# Side-chain swaps in a nanobody against a Streptomyces oxidoreductase

The target was an SDR family NAD(P)-dependent oxidoreductase from Streptomyces.

Target sequence: MTPQAGRSAPGAQESATLRGKVAIVTGGASGLGRATALALAEAGAEVVVADLDAEGGREVADIVGGHFRACDVSDLDANRALVDYAVERCGGVDIAFLNAGVATGCGVGDDFDLARYRRAMGANLDGVVFGTHAVLPALRARGGGSIVATASLAGLASVPLDPLYGANKHAVVGLARSLGPALAPDGIRFNAVCPGFAESRIIDPLRGMLSEQGTPVIPAEVVADTVLRIVTGDGAGECWLIQAGRAPEPFRFRNVPAPGRPAYS

Starting nanobody, numbered sequentially: QVQLQESGGGLVQPGGSLRLSCAASGTTFSYWALGWYRQAPGKERELVASIDLFAETYYAESVEGRFTISRDNVKNTLYLQMNSLKPEDTAMYYCRDYFGESWGQGTQVTVSS

A model of the two together, with the target as the first chain:
């Protein structure tokens, strides 16, 4: 069985831009991760799909002619094992899409729940930190590479009704903005995507309401195409806003003024 | 599973006001989207109002300007303030957490003609 044989050539719209590249996709069994694994493979990348959902993850890996590794992204050793697996099976890593995430399930008031808080922070924030930490040696061995993390519109806007989700997604935005310049000397680009309501496991419970109110959901393929654009481009430290019906674009952050000092003439 | 309990319904005159409440118990709400639905006798359930995690709201055209959805983050309680009530607003009102697959028992609103 050689599921990769038909994927040595580039897809019609992507050409061979990622031929010879190896990509890890966390949260790759469904939603944005699945769509991104498909897009990367069509562009010629060898894809390692990582997820806790082994059945869904293996299915995606088979479709893309890639590989599957079960991985709890909130566990540092699991992230190390994932990268070791990719190096062993594929010879290295060039791209990491750190996309696994979960809804918070609690607030900060009467509805606070420590275990749910820690689970959400573990997946949504620690998964990015640990995934980045684990993958950096492999990217350096390749002479550089690209990391894209899934943040959210909730990482850019106030989130009054789920402030803990807002907090962890703002932290991912902060990581991208800091690690972009920090990793640039190694030839490693770090960027984030900040989608609104996009097709994903985390949005699935909302689909009924959104449909009934006529609110469009962002197709997962739009997010995937944006990730492909980021990994084939040259930006670093960018956080790409993705909204239904609008062209994806880097979000513009206001400059922080320098400390006050006497005026010059 | 989320256990939902609606309250605040009753009999009211046209032009009157009511405030509905929905409390979740036993488990945590989805904090991402909550809604109010209503069902008049012989009709399908319809979405009346919703609110998402960004505090963005939606209202059905028939109630816009008269109804206000809100949520108390600390008390984890969803509200529907209903003003300028009309006989057409007579229905059983239900709240919904979009992770839940069940409906509560609802609260009856009756606007006398």

Every structure and outcome described here was computed rather than measured.

## S50Y and D52Y

Swapping S50Y and D52Y together in the binder's CDR2 was expected to hurt greatly. S50 had touched target M209 and hydrogen-bonded to Q213, while D52 lay against target F197. The variant could not be placed reliably. Two large rings may have crowded this surface, though neither was tested alone.

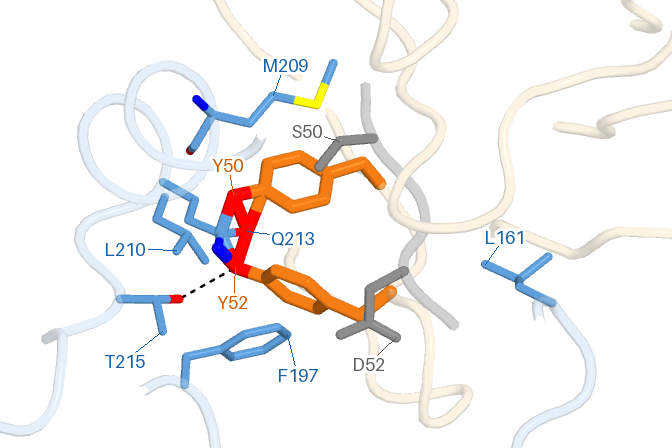
D52Y and S50Y near target F197, M209 and Q213, with old side chains gray, new ones orange and target residues blue. In every panel, a dashed line is a polar contact in that particular model; a bond that most other predictions lack is treated as absent in the text.

## S50D and F99Y

The pairing of S50D with F99Y in CDR3 was expected to hurt. D50 kept the hydrogen bond to target Q213 but brought a negative charge close to target E212, a plausible source of repulsion. Y99 added target L206 to the existing P205 contact, while binder L53 and F54 each lost a contact. The starting sequence remained the working design.

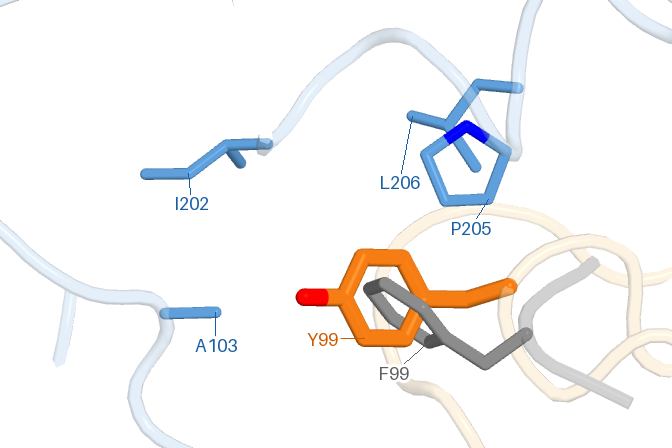
F99Y beside target I202, P205 and L206.

## W32F and Y98D

Combining W32F in CDR1 with Y98D in CDR3 was expected to hurt severely. W32 had nestled among target A103, D162, Y165, I202 and L206, hydrogen-bonding to D162, and Y98 had covered target M209. No dependable binding mode emerged. Phenylalanine lacks the indole's hydrogen-bond donor, and aspartate is a poor partner for methionine, so either swap could have been responsible.

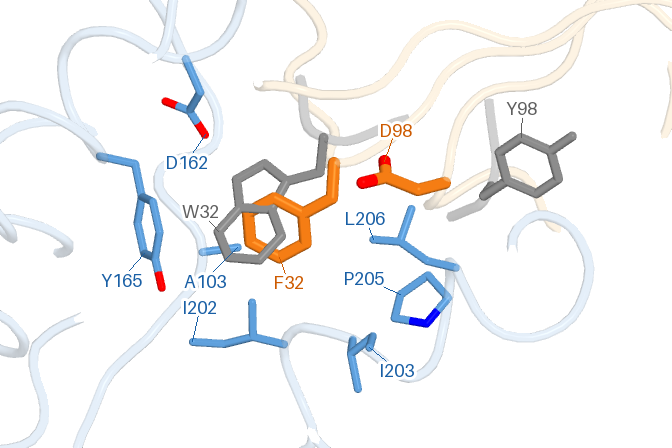
W32F and Y98D with target D162, Y165, I202 and L206.

## F54P

On its own, F54P in CDR2 was expected to hurt badly. F54 had rested on a nonpolar patch formed by target L153, A154, A157, V159 and F197. The variant's placement was uncertain, probably because proline removed the ring and constrained the loop's backbone.

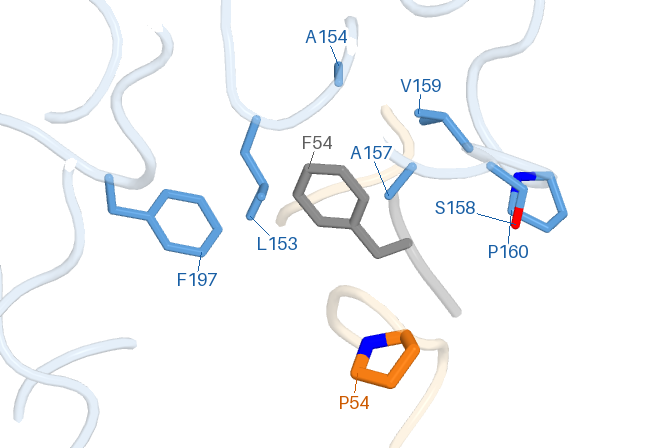
F54P beside target L153, A154, V159 and F197.

## T28D and Y58Q

T28D in CDR1, together with Y58Q in CDR2, was expected to hurt considerably. T28 had touched target G105, and Y58 had leaned on target Q213. The prediction did not settle on a convincing complex, and these modest contacts did not explain so large a loss.

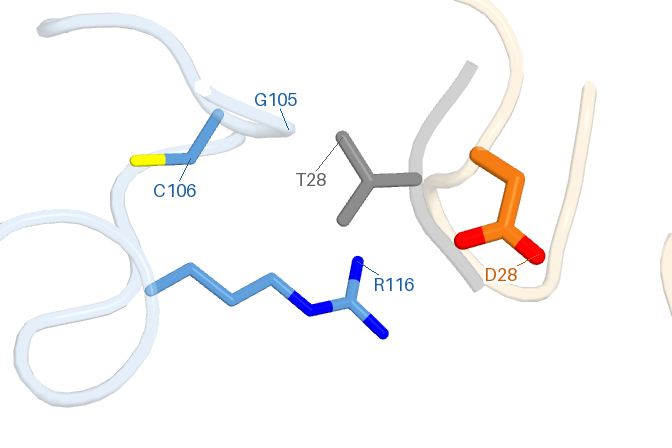
T28D, laid onto the earlier design's pose, near target G105, C106 and R116.

## S50N

The single swap S50N in CDR2 was expected to help. Like serine, N50 touched target M209 and hydrogen-bonded to Q213, but it also bonded to E212. A neutral amide can donate a hydrogen bond to that carboxylate, which may explain why it fared better than the similarly shaped aspartate. Elsewhere, binder R71 gained a salt bridge to target D111, while binder Y37 lost its packing against E212. This variant became the working design.

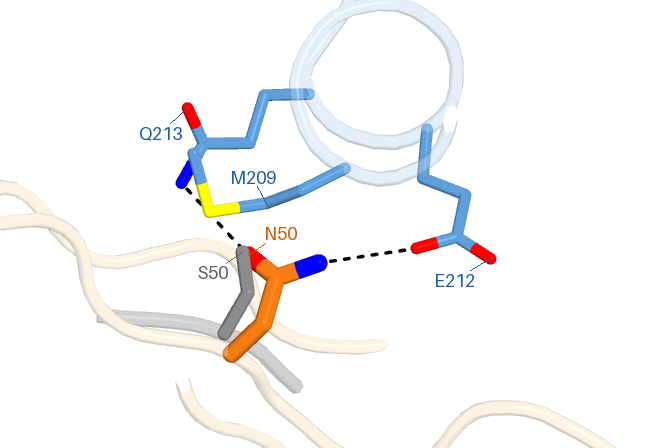
S50N with target M209, E212 and Q213.

## L53Y

Introducing L53Y in CDR2 was expected to hurt greatly. L53 had sat against target V159 and F197, with its backbone hydrogen-bonded to that of target L161. The variant had no trustworthy placement, suggesting that the larger ring could not fit without disturbing this backbone pairing.

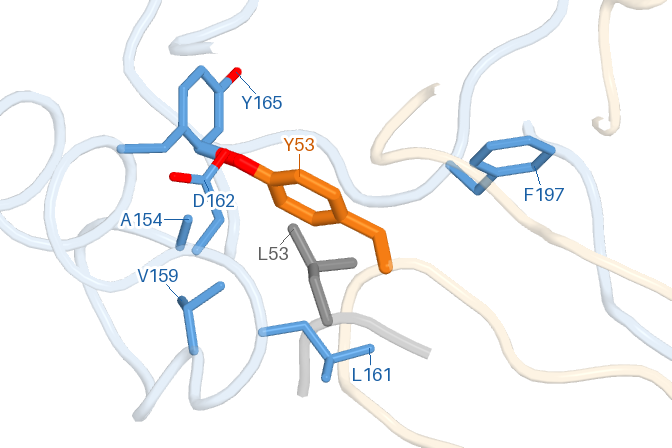
L53Y among target V159, L161, D162 and F197.

## A33K and T57V

Together, A33K in CDR1 and T57V in CDR2 were expected to hurt severely. A33 had contacted target M209, whereas T57 only grazed target Q213. No reliable complex was predicted. A long, charged lysine against a nonpolar surface seemed the likelier cause, although the swaps were not separated.

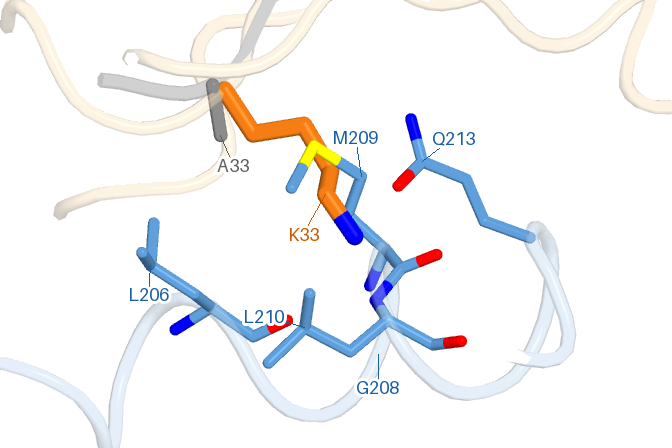
A33K, laid onto the earlier design's pose, near target L206 and M209.

## Y31F and Y98E

The variant carrying Y31F in CDR1 and Y98E in CDR3 was expected to hurt badly. Without the hydroxyl, F31 lost the hydrogen bond to target D111 and lay against G105, L161 and D162. E98 still touched target M209 but lacked tyrosine's hydrogen bond to E212, and binder Y37 and N50 lost their bonds to E212 too. New contacts from binder T27 to target R116 and binder E101 to target P205 apparently could not compensate.

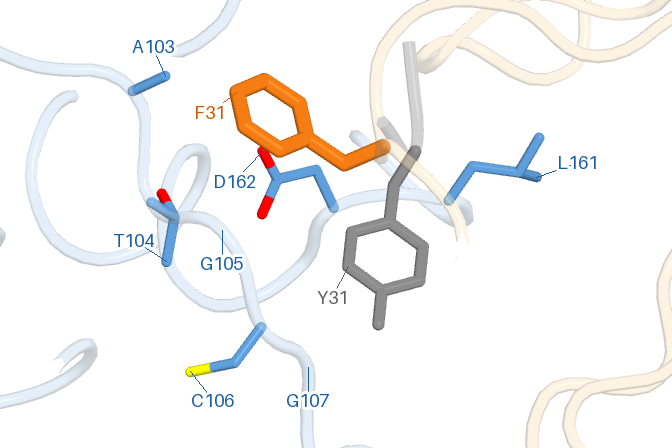
Y31F near target G105, C106, L161 and D162.

## D52N and Y58F

Two conservative CDR2 swaps, D52N and Y58F, were jointly expected to help. N52 stayed against target M209, though it lost the F197 contact in this model. F58 kept its contact with target Q213 and added E212. Removing a charge beside a nonpolar patch may have contributed, but neither swap was isolated. Both entered the working design.

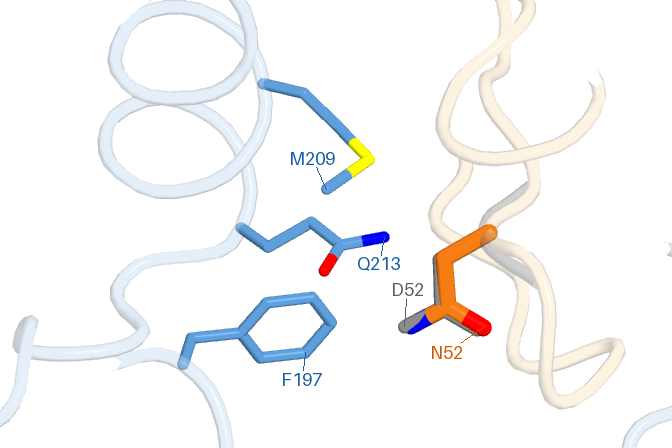
D52N with target F197, M209 and Q213.

## A33G and Y98W

A33G in CDR1 combined with Y98W in CDR3 was expected to help. G33 only skimmed target L206 and M209. W98 covered target G208 and M209, as tyrosine had, but gave up the hydrogen bond to E212. New contacts formed between binder W32 and target I203, binder Y37 and target E212, and binder E101 and target P205. The pair may have let the binder settle more closely against this helix, and both swaps were carried forward.

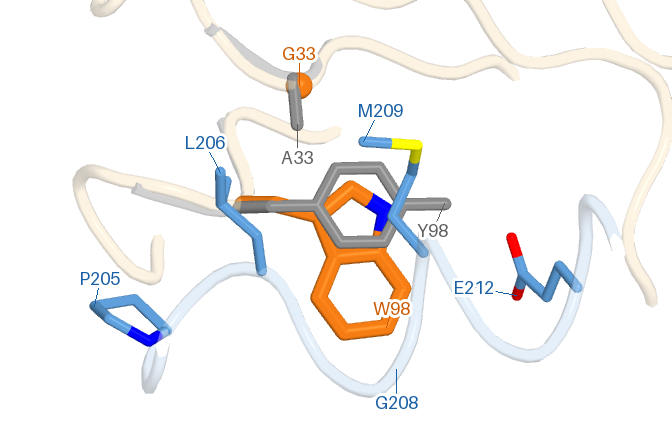
Y98W and A33G along target P205, L206, G208, M209 and E212.

## N52M and E56N

Making N52M and E56N in CDR2 was expected to hurt greatly. In the working design, N52 touched target F197 and M209 and hydrogen-bonded to Q213. M52 lost that bond while extending its packing to L210 and Q213. N56 bonded to Q213, as the E56 backbone had. Farther away, binder Y31 lost its hydrogen bond to the target G107 backbone, and binder R71 left target L161, suggesting a small shift of the binder.

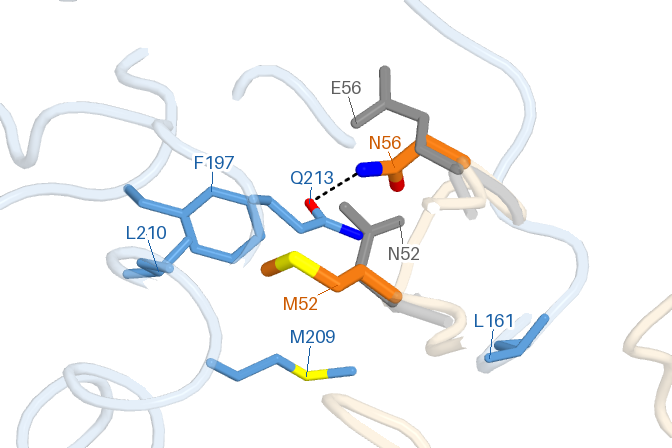
N52M and E56N near target F197, M209, L210 and Q213.

## G33T

Alone, G33T in CDR1 was expected to hurt severely. Glycine had only brushed target L206 and M209, yet with threonine the binder could not be positioned reliably. Taken with the alanine and lysine variants, this suggested room for only a very small residue.

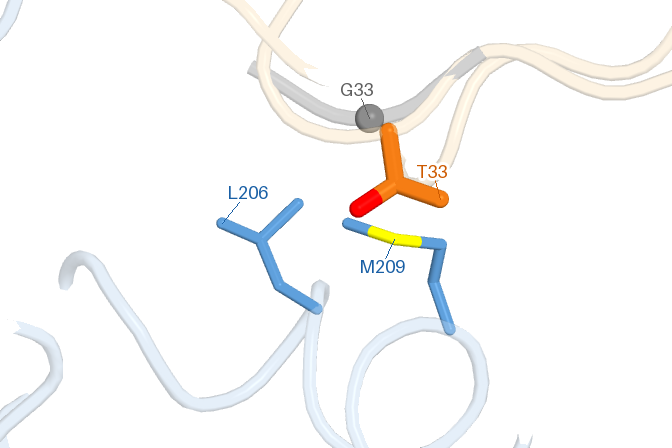
G33T, laid onto the earlier design's pose, beside target L206 and M209.

## F54Y

Adding a hydroxyl through F54Y in CDR2 was expected to hurt considerably. Y54 kept the contacts with target L153, A154, V159 and F197 and even hydrogen-bonded to the A154 backbone. However, binder W32 lost target A103, and binder Y37 and N50 lost interactions with target E212. Accommodating the hydroxyl may have displaced the binder, though the local contacts did not explain the size of the loss.

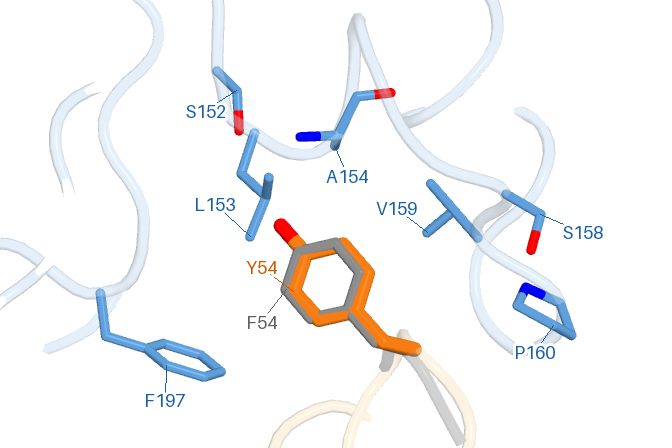
F54Y beside target L153, A154, V159 and F197.

## The final design and the target's preferences

The best design carried A33G, S50N, N52 in place of D52, Y58F and Y98W. Together, these swaps were expected to help greatly relative to the start, and the interface was predicted with confidence.

Final sequence: QVQLQESGGGLVQPGGSLRLSCAASGTTFSYWGLGWYRQAPGKERELVANINLFAETFYAESVEGRFTISRDNVKNTLYLQMNSLKPEDTAMYYCRDWFGESWGQGTQVTVSS

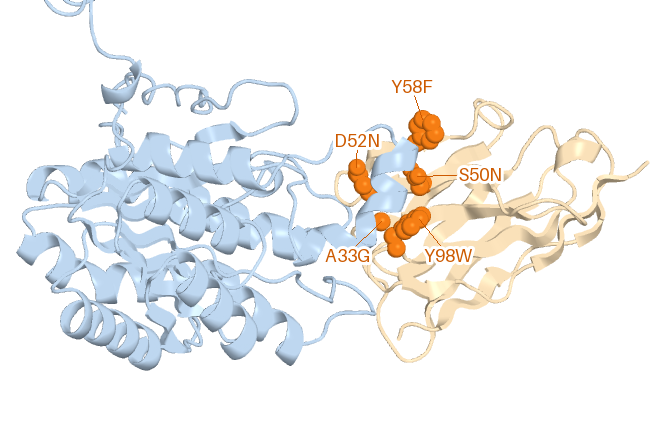
The final complex, with the target pale blue, the binder pale orange and side chains that differ from the start as orange spheres.

The predictions favored nonpolar side chains at binder L53 and F54, against the target patch around V159 and F197. They also favored keeping binder W32 between target D162 and I202, and binder Y31 bonded to target D111, although both were changed only in paired swaps. Along target M209, E212 and Q213, the preferred binder combination was neutral amides at 50 and 52, aromatic rings at 58 and 98, and a tiny residue at 33.

The predictions argued against tyrosine at binder position 53, proline or tyrosine at 54, and residues larger than alanine at 33. With less certainty, since these came from paired swaps, they also disfavored bulky side chains at 50 and 52 and acidic ones at 50 and 98, near target E212.